The target is an MPN domain-containing protein from Paenibacillus.

Target sequence: MTSDALRQLIAHSLEALPAEACGLLLSRDDDLTIDCIVPIRNSSPSPERRFSFDPRDWIKAFYDAQKNQQHLVGFFHSHPSGAPLPSATDYAGLPQGYGGIYCIVSAAPDAPLVKAYREHDGELHPLGRVCILRG

Starting binder sequence: SMAEKLVRATKKAIKAGKATPEEVEEVLYLELIEFLRKLIKGEVKVPDSFDMQGAFVQFVSKKLGMPKKEVKDIFLRIFVDAAGEVLKEEQ

Modelled complex:
């Protein structure tokens, strides 16, 4: 993940408080380095504890990414007051066999933290504190 | 209708491995159009950590007995045209 993308991810997650932020992680590069964050409206009826992508905004965002030849690397969402760890709800929403990257942001204003995971067979395997960085 | 019967026959041929690549792509295009319309209308329930590509791939792979990788590859070829059509309807 580029430094600019990480900065944008944290800033957006903080701006969305007290709601969960969510959206797409995109890359223009074949090495799938995340260089673009696309926020999507959280249309959950309980946005402080859950996220749900607004369907029209999701379709439009993915349409635009394809038109711009960007790769969908994965997804993000934030936990306004929780640890950056997958919840039972996050696991229930995990599409199996996708193999993508999931970033969870702890949106603590003093000490925001991002953790990245890779999906494999319905499990989220930690990749470290931050995703892929570009030097 | 005759169109619905043709689509059903083509789906049966896909399950039997007898459909041409063109027939497969045409059916998946129509399935994707319907999937996107239903998604916008809230007629399809998807998980909170929604992945639209993955949801379509899983839905169609199960429905037609196709490998997920093959459905995924076709999805990337047809999505822009299908989404463009659906997005025009919602303006």
């Amino acid at each position: 993940m580029t430094s600019d993308a990480l900065r944008q991810l944290i800033a957006h997650s903080l701006e969305a408080l007290p709601a969960e932020a969510c959206g797409l992680l995109l890359s223009r590069d074949d090495d799938l380095t995340i260089d673009c964050i696309v926020p999507i409206r959280n249309s959950s009826p309980s946005p402080e504890r859950r996220f749900s992508f607004d369907p029209r905004d999701w379709i439009k965002a993915f349409y635009d990414a394809q038109k711009n030849q960007q790769h969908l690397v994965g997804f993000f969402h934030s936990h306004p007051s929780g640890a950056p760890l997958p919840s039972a709800t996050d696991y229930a929403g995990l599409p199996q066999g996708y193999g993508g990257i999931y970033c969870i942001v702890s949106a603590a204003p003093d000490a925001p933290l991002v953790k990245a995971y890779r999906e494999h067979d319905g499990e989220l395997h930690p990749l470290g504190r931050v995703c892929i960085l570009r030097g | 209708s005759m169109a619905e019967k043709l689509v059903r026959a083509t789906k049966k041929a896909i399950k039997a491995g007898k459909a041409t690549p063109e027939e497969v792509e045409e059916v998946l295009y129509l399935e994707l159009i319907e999937f996107l319309r239903k998604l916008i209308k809230g007629e399809v329930k998807v998980p909170d950590s929604f992945d639209m590509q993955g949801a379509f791939v899983q839905f169609v792979s199960k429905k037609l007995g196709m490998p997920k990788k093959e459905v995924k590859d076709i999805f990337l070829r047809i999505f822009v045209d299908a989404a463009g059509e659906v997005l025009k309807e919602e303006q």

Every structure and every effect on binding described here is a computer prediction, not a measurement.

The first mutant combines D48Y, M52K and K72L in the binder and is expected to bind about as well as the starting design. Y48 keeps the old aspartate's contact with target F51 and adds F53, G93 and P95. However, K52 gives up the methionine's hydrophobic contacts with target W58, I59 and F62 and meets Q96 instead, while position 72 loses a faint touch on target Y98. The pose shifts, gains and losses seem to cancel, and the starting design stays.

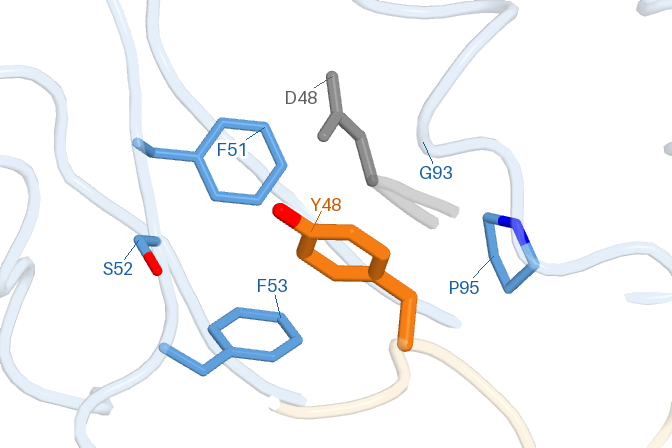
D48Y near target F51, F53, G93 and P95, with the old binder laid onto the new pose, the old side chain gray, the new one orange and target residues blue. In every panel, a dashed line is a polar contact in that particular model; the text goes by what most predictions agree on, which may be fewer bonds.

With D51E, L76K and V80R, the modelled interface is essentially no better or worse. E51 meets target F75, P95 and Y98 just as the aspartate does, and position 76 still only grazes target Q66. R80 retains target Y63 and K67 but loses Q66. The mutations are set aside.

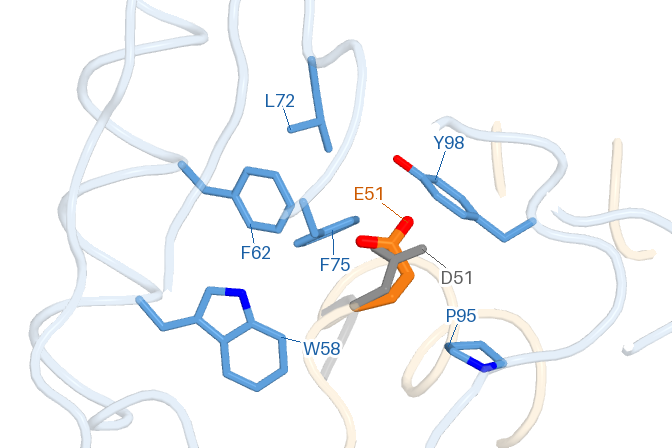
D51E beside target F75, P95 and Y98.

P47T, D51M and M52I together leave predicted binding about level. M51 adds target L72 to the aspartate's partners, as suits a nonpolar side chain. In exchange, T47 loses target G93, and the shorter I52 holds target W58 and I59 without reaching F62. None is kept.

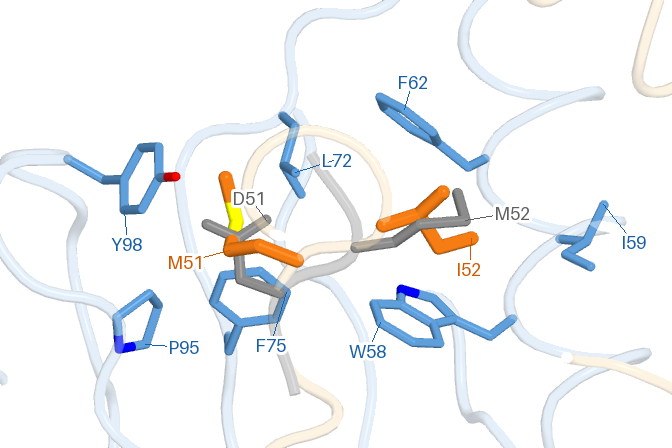
D51M and M52I among target W58, I59, F62, L72, F75, P95 and Y98.

I40V alone makes no appreciable difference to predicted binding. The isoleucine rests against target I59, whereas valine, one carbon smaller, only skims P55, R56 and I59. That small loss of contact appears tolerable, and I40 stays.

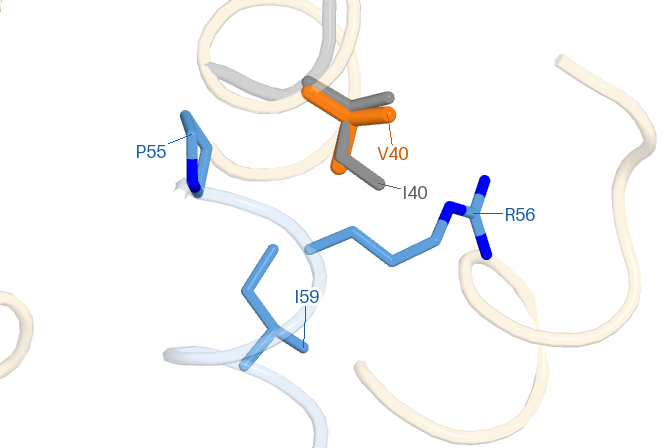
I40V near target P55, R56 and I59.

The G54Y mutant is a better predicted binder. Glycine makes no lasting contact, but tyrosine lies along the target loop at P95, Q96 and G97 and hydrogen-bonds to the Q96 backbone. Covering this loop with a large ring probably outweighs the contact lost between binder M52 and target F62. This becomes the best design so far.

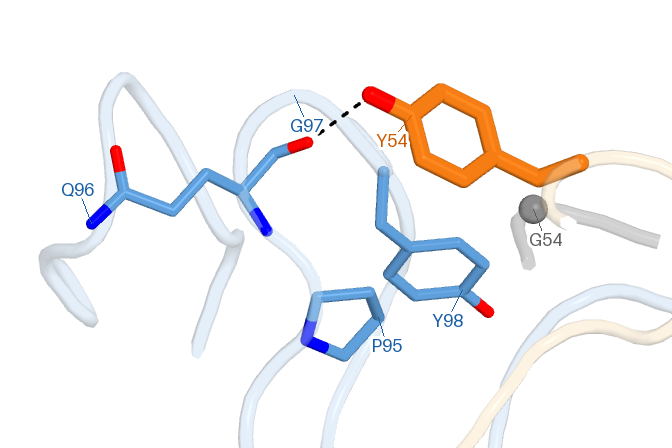
G54Y beside target P95, Q96, G97 and Y98.

Adding D73N leaves the modelled interface about as good as before. Neither residue holds a contact with the target, so the charge here seems unimportant. Binder S49 loses a hydrogen bond to the target G93 backbone and Y54 loses target P95, at no evident cost. The G54Y design remains the base.

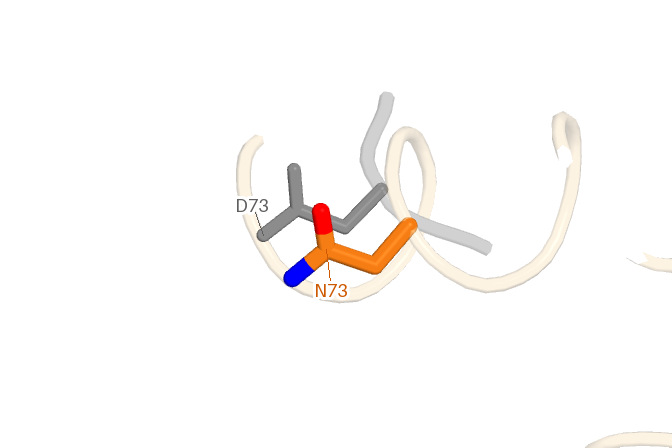
D73N, with no target residue close enough to draw.

The mutant carrying Q53L, Y54N and F79M is expected to be a much weaker binder. L53 finds target Y98, but N54 keeps only P95 of the tyrosine's loop contacts and loses the hydrogen bond. M79 retains target F62 while letting go of Y63 and Q66, and binder F50 comes away from target W58. Removing two aromatic rings is a likely cause, though their shares cannot be separated. The mutant is dropped.

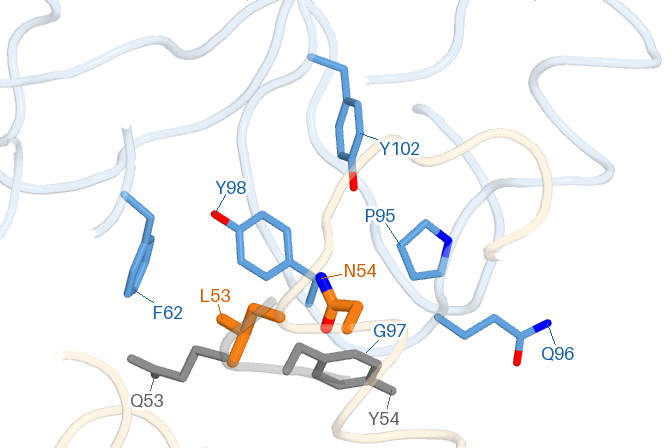
Y54N and Q53L near target F62, P95, Q96, G97 and Y98.

With F79E, L87V and E90Q, the modelled interface deteriorates sharply, and the binder can no longer be placed reliably. In the best design so far, F79 lies against target F62, Y63 and Q66, L87 against R56, I59, K60 and Y63, and E90 against R56. Putting a charge on the aromatic patch, shortening the leucine and neutralizing the acid beside an arginine could each contribute. All three are discarded.

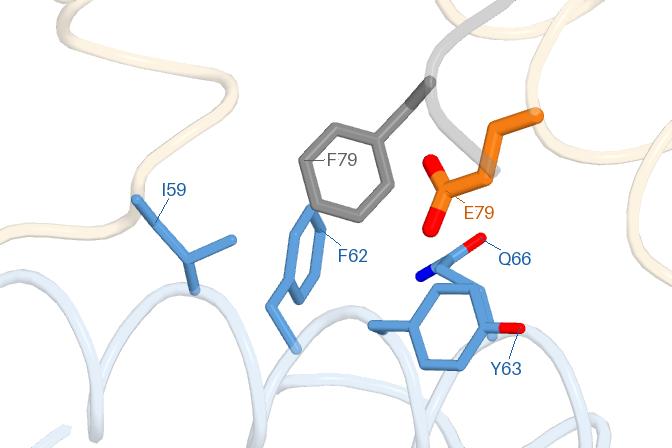
F79E, laid onto the earlier design's pose, near target I59, F62, Y63 and Q66.

D48V, Y54W and E90D give a mutant with little change in predicted binding. V48 touches target S52 but forfeits the aspartate's salt bridge to R50 and its contacts with F51 and F53. W54 covers target P95 through Y98 without the tyrosine's hydrogen bond, and D90 forms a salt bridge with target R56. Another large ring thus seems acceptable at 54, but the mutant is not adopted.

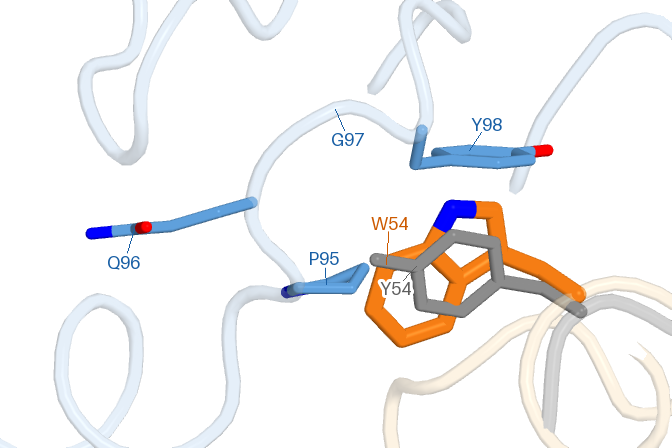
Y54W beside target P95, Q96, G97 and Y98.

L36Y makes the design a far poorer predicted binder. Tyrosine touches target I59 just as leucine does, so its own contacts do not explain the drop. Elsewhere, binder F50 loses target W58, binder F79 loses target Y63, and binder D48 switches from target R50 to S52. The bulkier ring may disturb how the binder's helices sit on the target. L36 is retained.

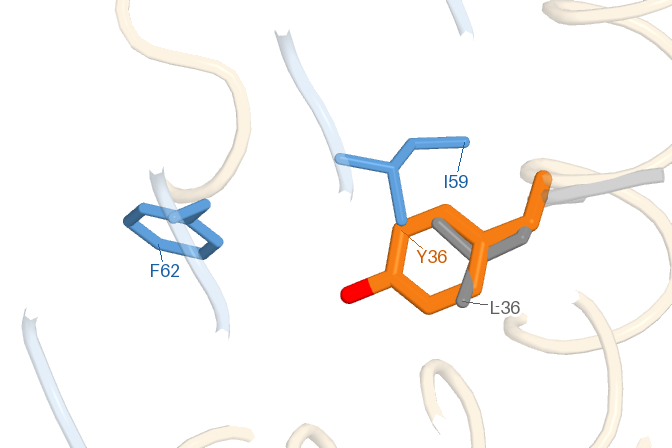
L36Y near target I59 and F62.

Combining Y54R, A83S and L87F causes a large deterioration in the modelled interface. R54 merely brushes target Q96, and the more polar S83 moves from target Y63 to I59. F87 keeps target I59, K60 and Y63 but loses R56, including a backbone hydrogen bond. Binder F50 again parts from target W58. No single mutation can be blamed, and none is kept.

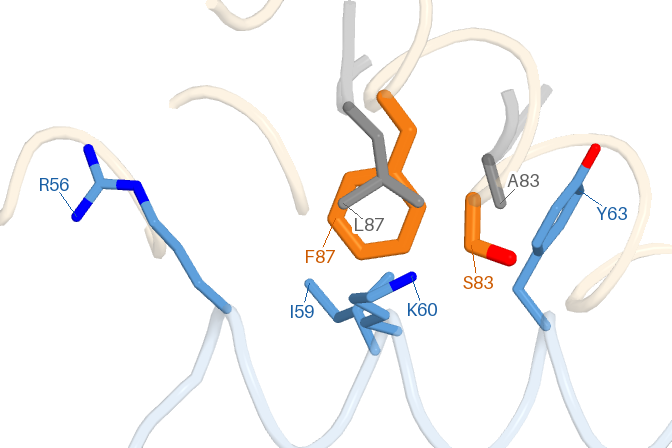
L87F and A83S near target R56, I59, K60 and Y63.

The single mutant A83R is expected to be a far weaker binder, and no dependable pose emerges for it. The alanine's methyl group sits directly against target Y63. A long, charged side chain probably has no room there and may also be repelled by nearby target K60. A83 stays.

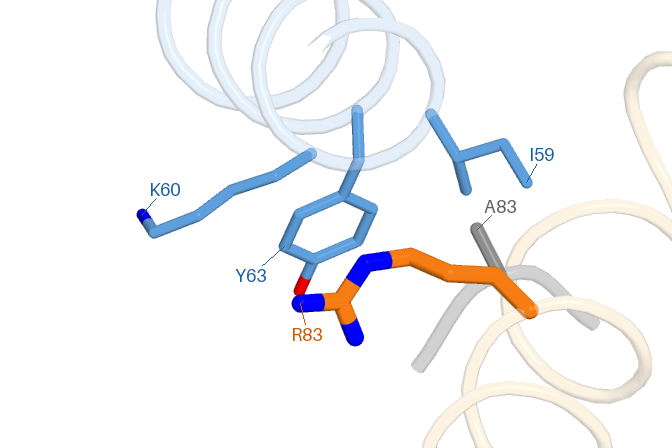
A83R near target I59, K60 and Y63.

Predicted binding holds roughly steady with I78G. Neither residue engages the target. Binder D48 trades its salt bridge with target R50 for a hydrogen bond to S52, which suggests that the bridge is dispensable, and binder S49 and Y54 each shed a contact with the target loop. The mutation is not carried forward.

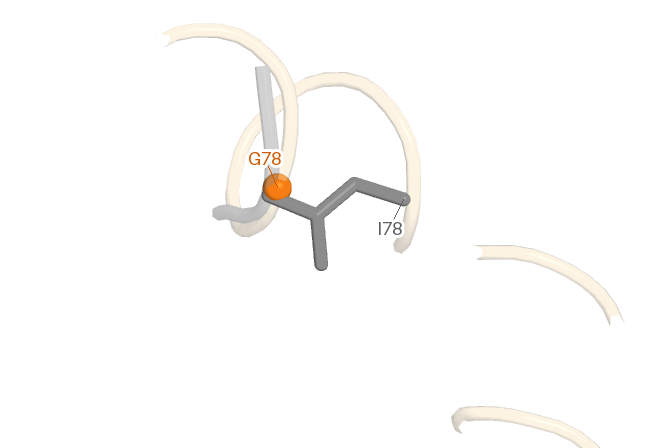
I78G, with no target residue near enough to show.

I40V, L87F and Q91N yield a much poorer predicted binder whose position on the target is uncertain. In the best design so far, I40 and L87 both touch target R56 and I59, while Q91 has no partner. Since I40V alone is tolerated in the starting design, suspicion falls on the bulkier F87, now present in two mutants that fare badly, though never tested alone. The set is rejected.

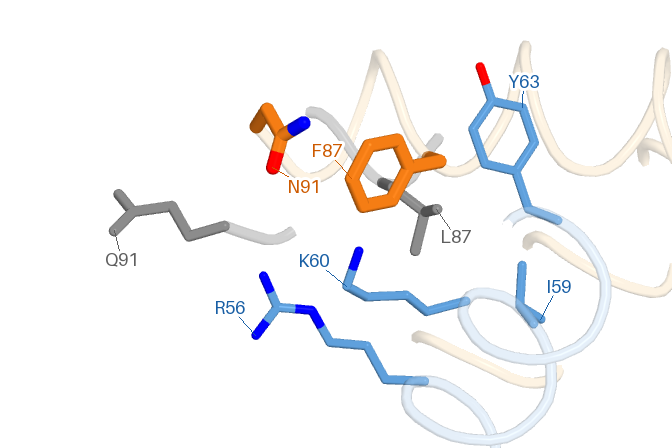
L87F and Q91N, with target R56, I59, K60 and Y63.

With P47A, S49F and D73N, the modelled interface improves greatly. Serine 49 of the binder touches target F51 and hydrogen-bonds to G93 and Y102, whereas F49 lies against target W58 and F62. A47 moves from target G93 to P95, and N73 remains out of contact. The pose shifts: binder L39 and V46 join in around target W58, while binder D48 loses target R50 and binder D51 loses target F75 and Y98. D73N does little alone, so the gain probably comes from burying more aromatic surface, though S49F and P47A cannot be separated. This is now the best design so far.

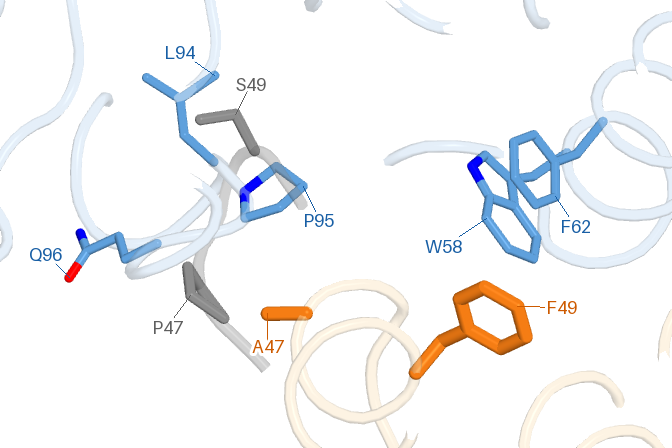
S49F and P47A near target W58, F62, L94 and P95, with the old binder laid onto the new pose.

G84A on this new base is expected to bind about equally well. The added methyl group turns a glancing contact with target Y63 into a firmer one, while binder V80 loses target K67. Alanine apparently fits without a net benefit, so G84 remains.

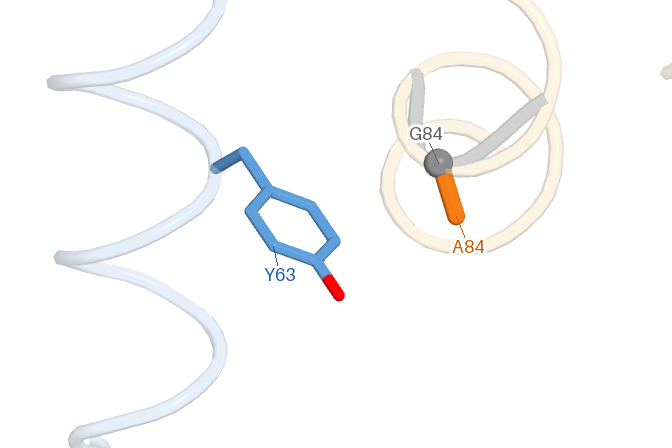
G84A beside target Y63.

The mutant with V46Y, F50E and E90D is a far poorer predicted binder, with no trustworthy pose. In the best design so far, V46 touches target F53 and W58, and F50 nestles among target W58, L72, F75, P95 and Y98. A charged glutamate in that hydrophobic pocket is the likeliest problem, although Y46 may also crowd its neighbours. D90 looks less suspect, since it pairs with target R56 in an earlier mutant. These mutations are left out.

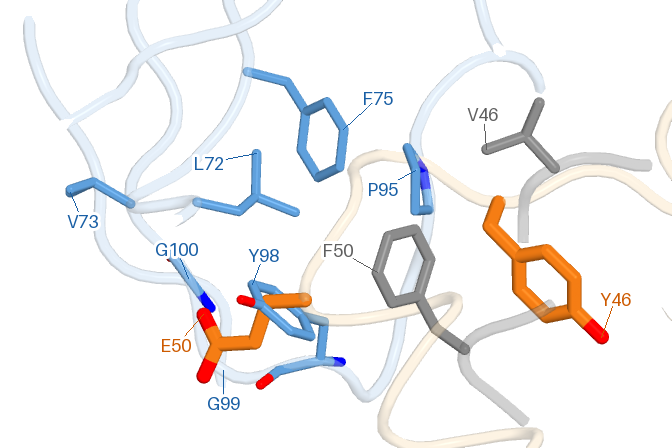
F50E and V46Y, laid onto the earlier design's pose, near target L72, F75, P95 and Y98.

The best design overall carries P47A, S49F, G54Y and D73N. It is expected to be a much stronger binder than the starting design, and its interface is predicted with confidence.

Final binder sequence: SMAEKLVRATKKAIKAGKATPEEVEEVLYLELIEFLRKLIKGEVKVADFFDMQYAFVQFVSKKLGMPKKEVKNIFLRIFVDAAGEVLKEEQ

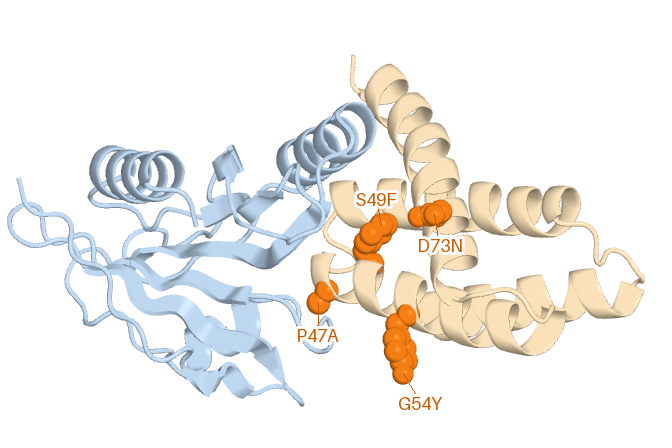
The final complex, with the target pale blue, the binder pale orange and the side chains that differ from the start as orange spheres.

The predictions favor a binder that covers the target's hydrophobic surface around W58, I59, F62 and Y63. They favor aromatic rings at binder positions 49, against target W58 and F62; 50, in the pocket formed by target W58, L72, F75, P95 and Y98; and 79, against target F62, Y63 and Q66. A large ring at binder 54 helps in the earlier pose, but Y54 is not among the final interface contacts, so its continued value is uncertain.

Around these rings, the models favor aliphatic side chains: binder L36, L39, I40 and L87 over target I59, V46 by target W58, and L76 and V80 by target Q66. Binder 83 and 84 are best kept small against target Y63, and an acid at binder 90 suits target R56. The clearest things to avoid are tyrosine at 36 and arginine at 83. Combined mutants also argue against phenylalanine at 87 and against charges at 50 or 79. The polar contacts of binder 48 and 49 with target R50 and G93 appear expendable when hydrophobic contact can take their place.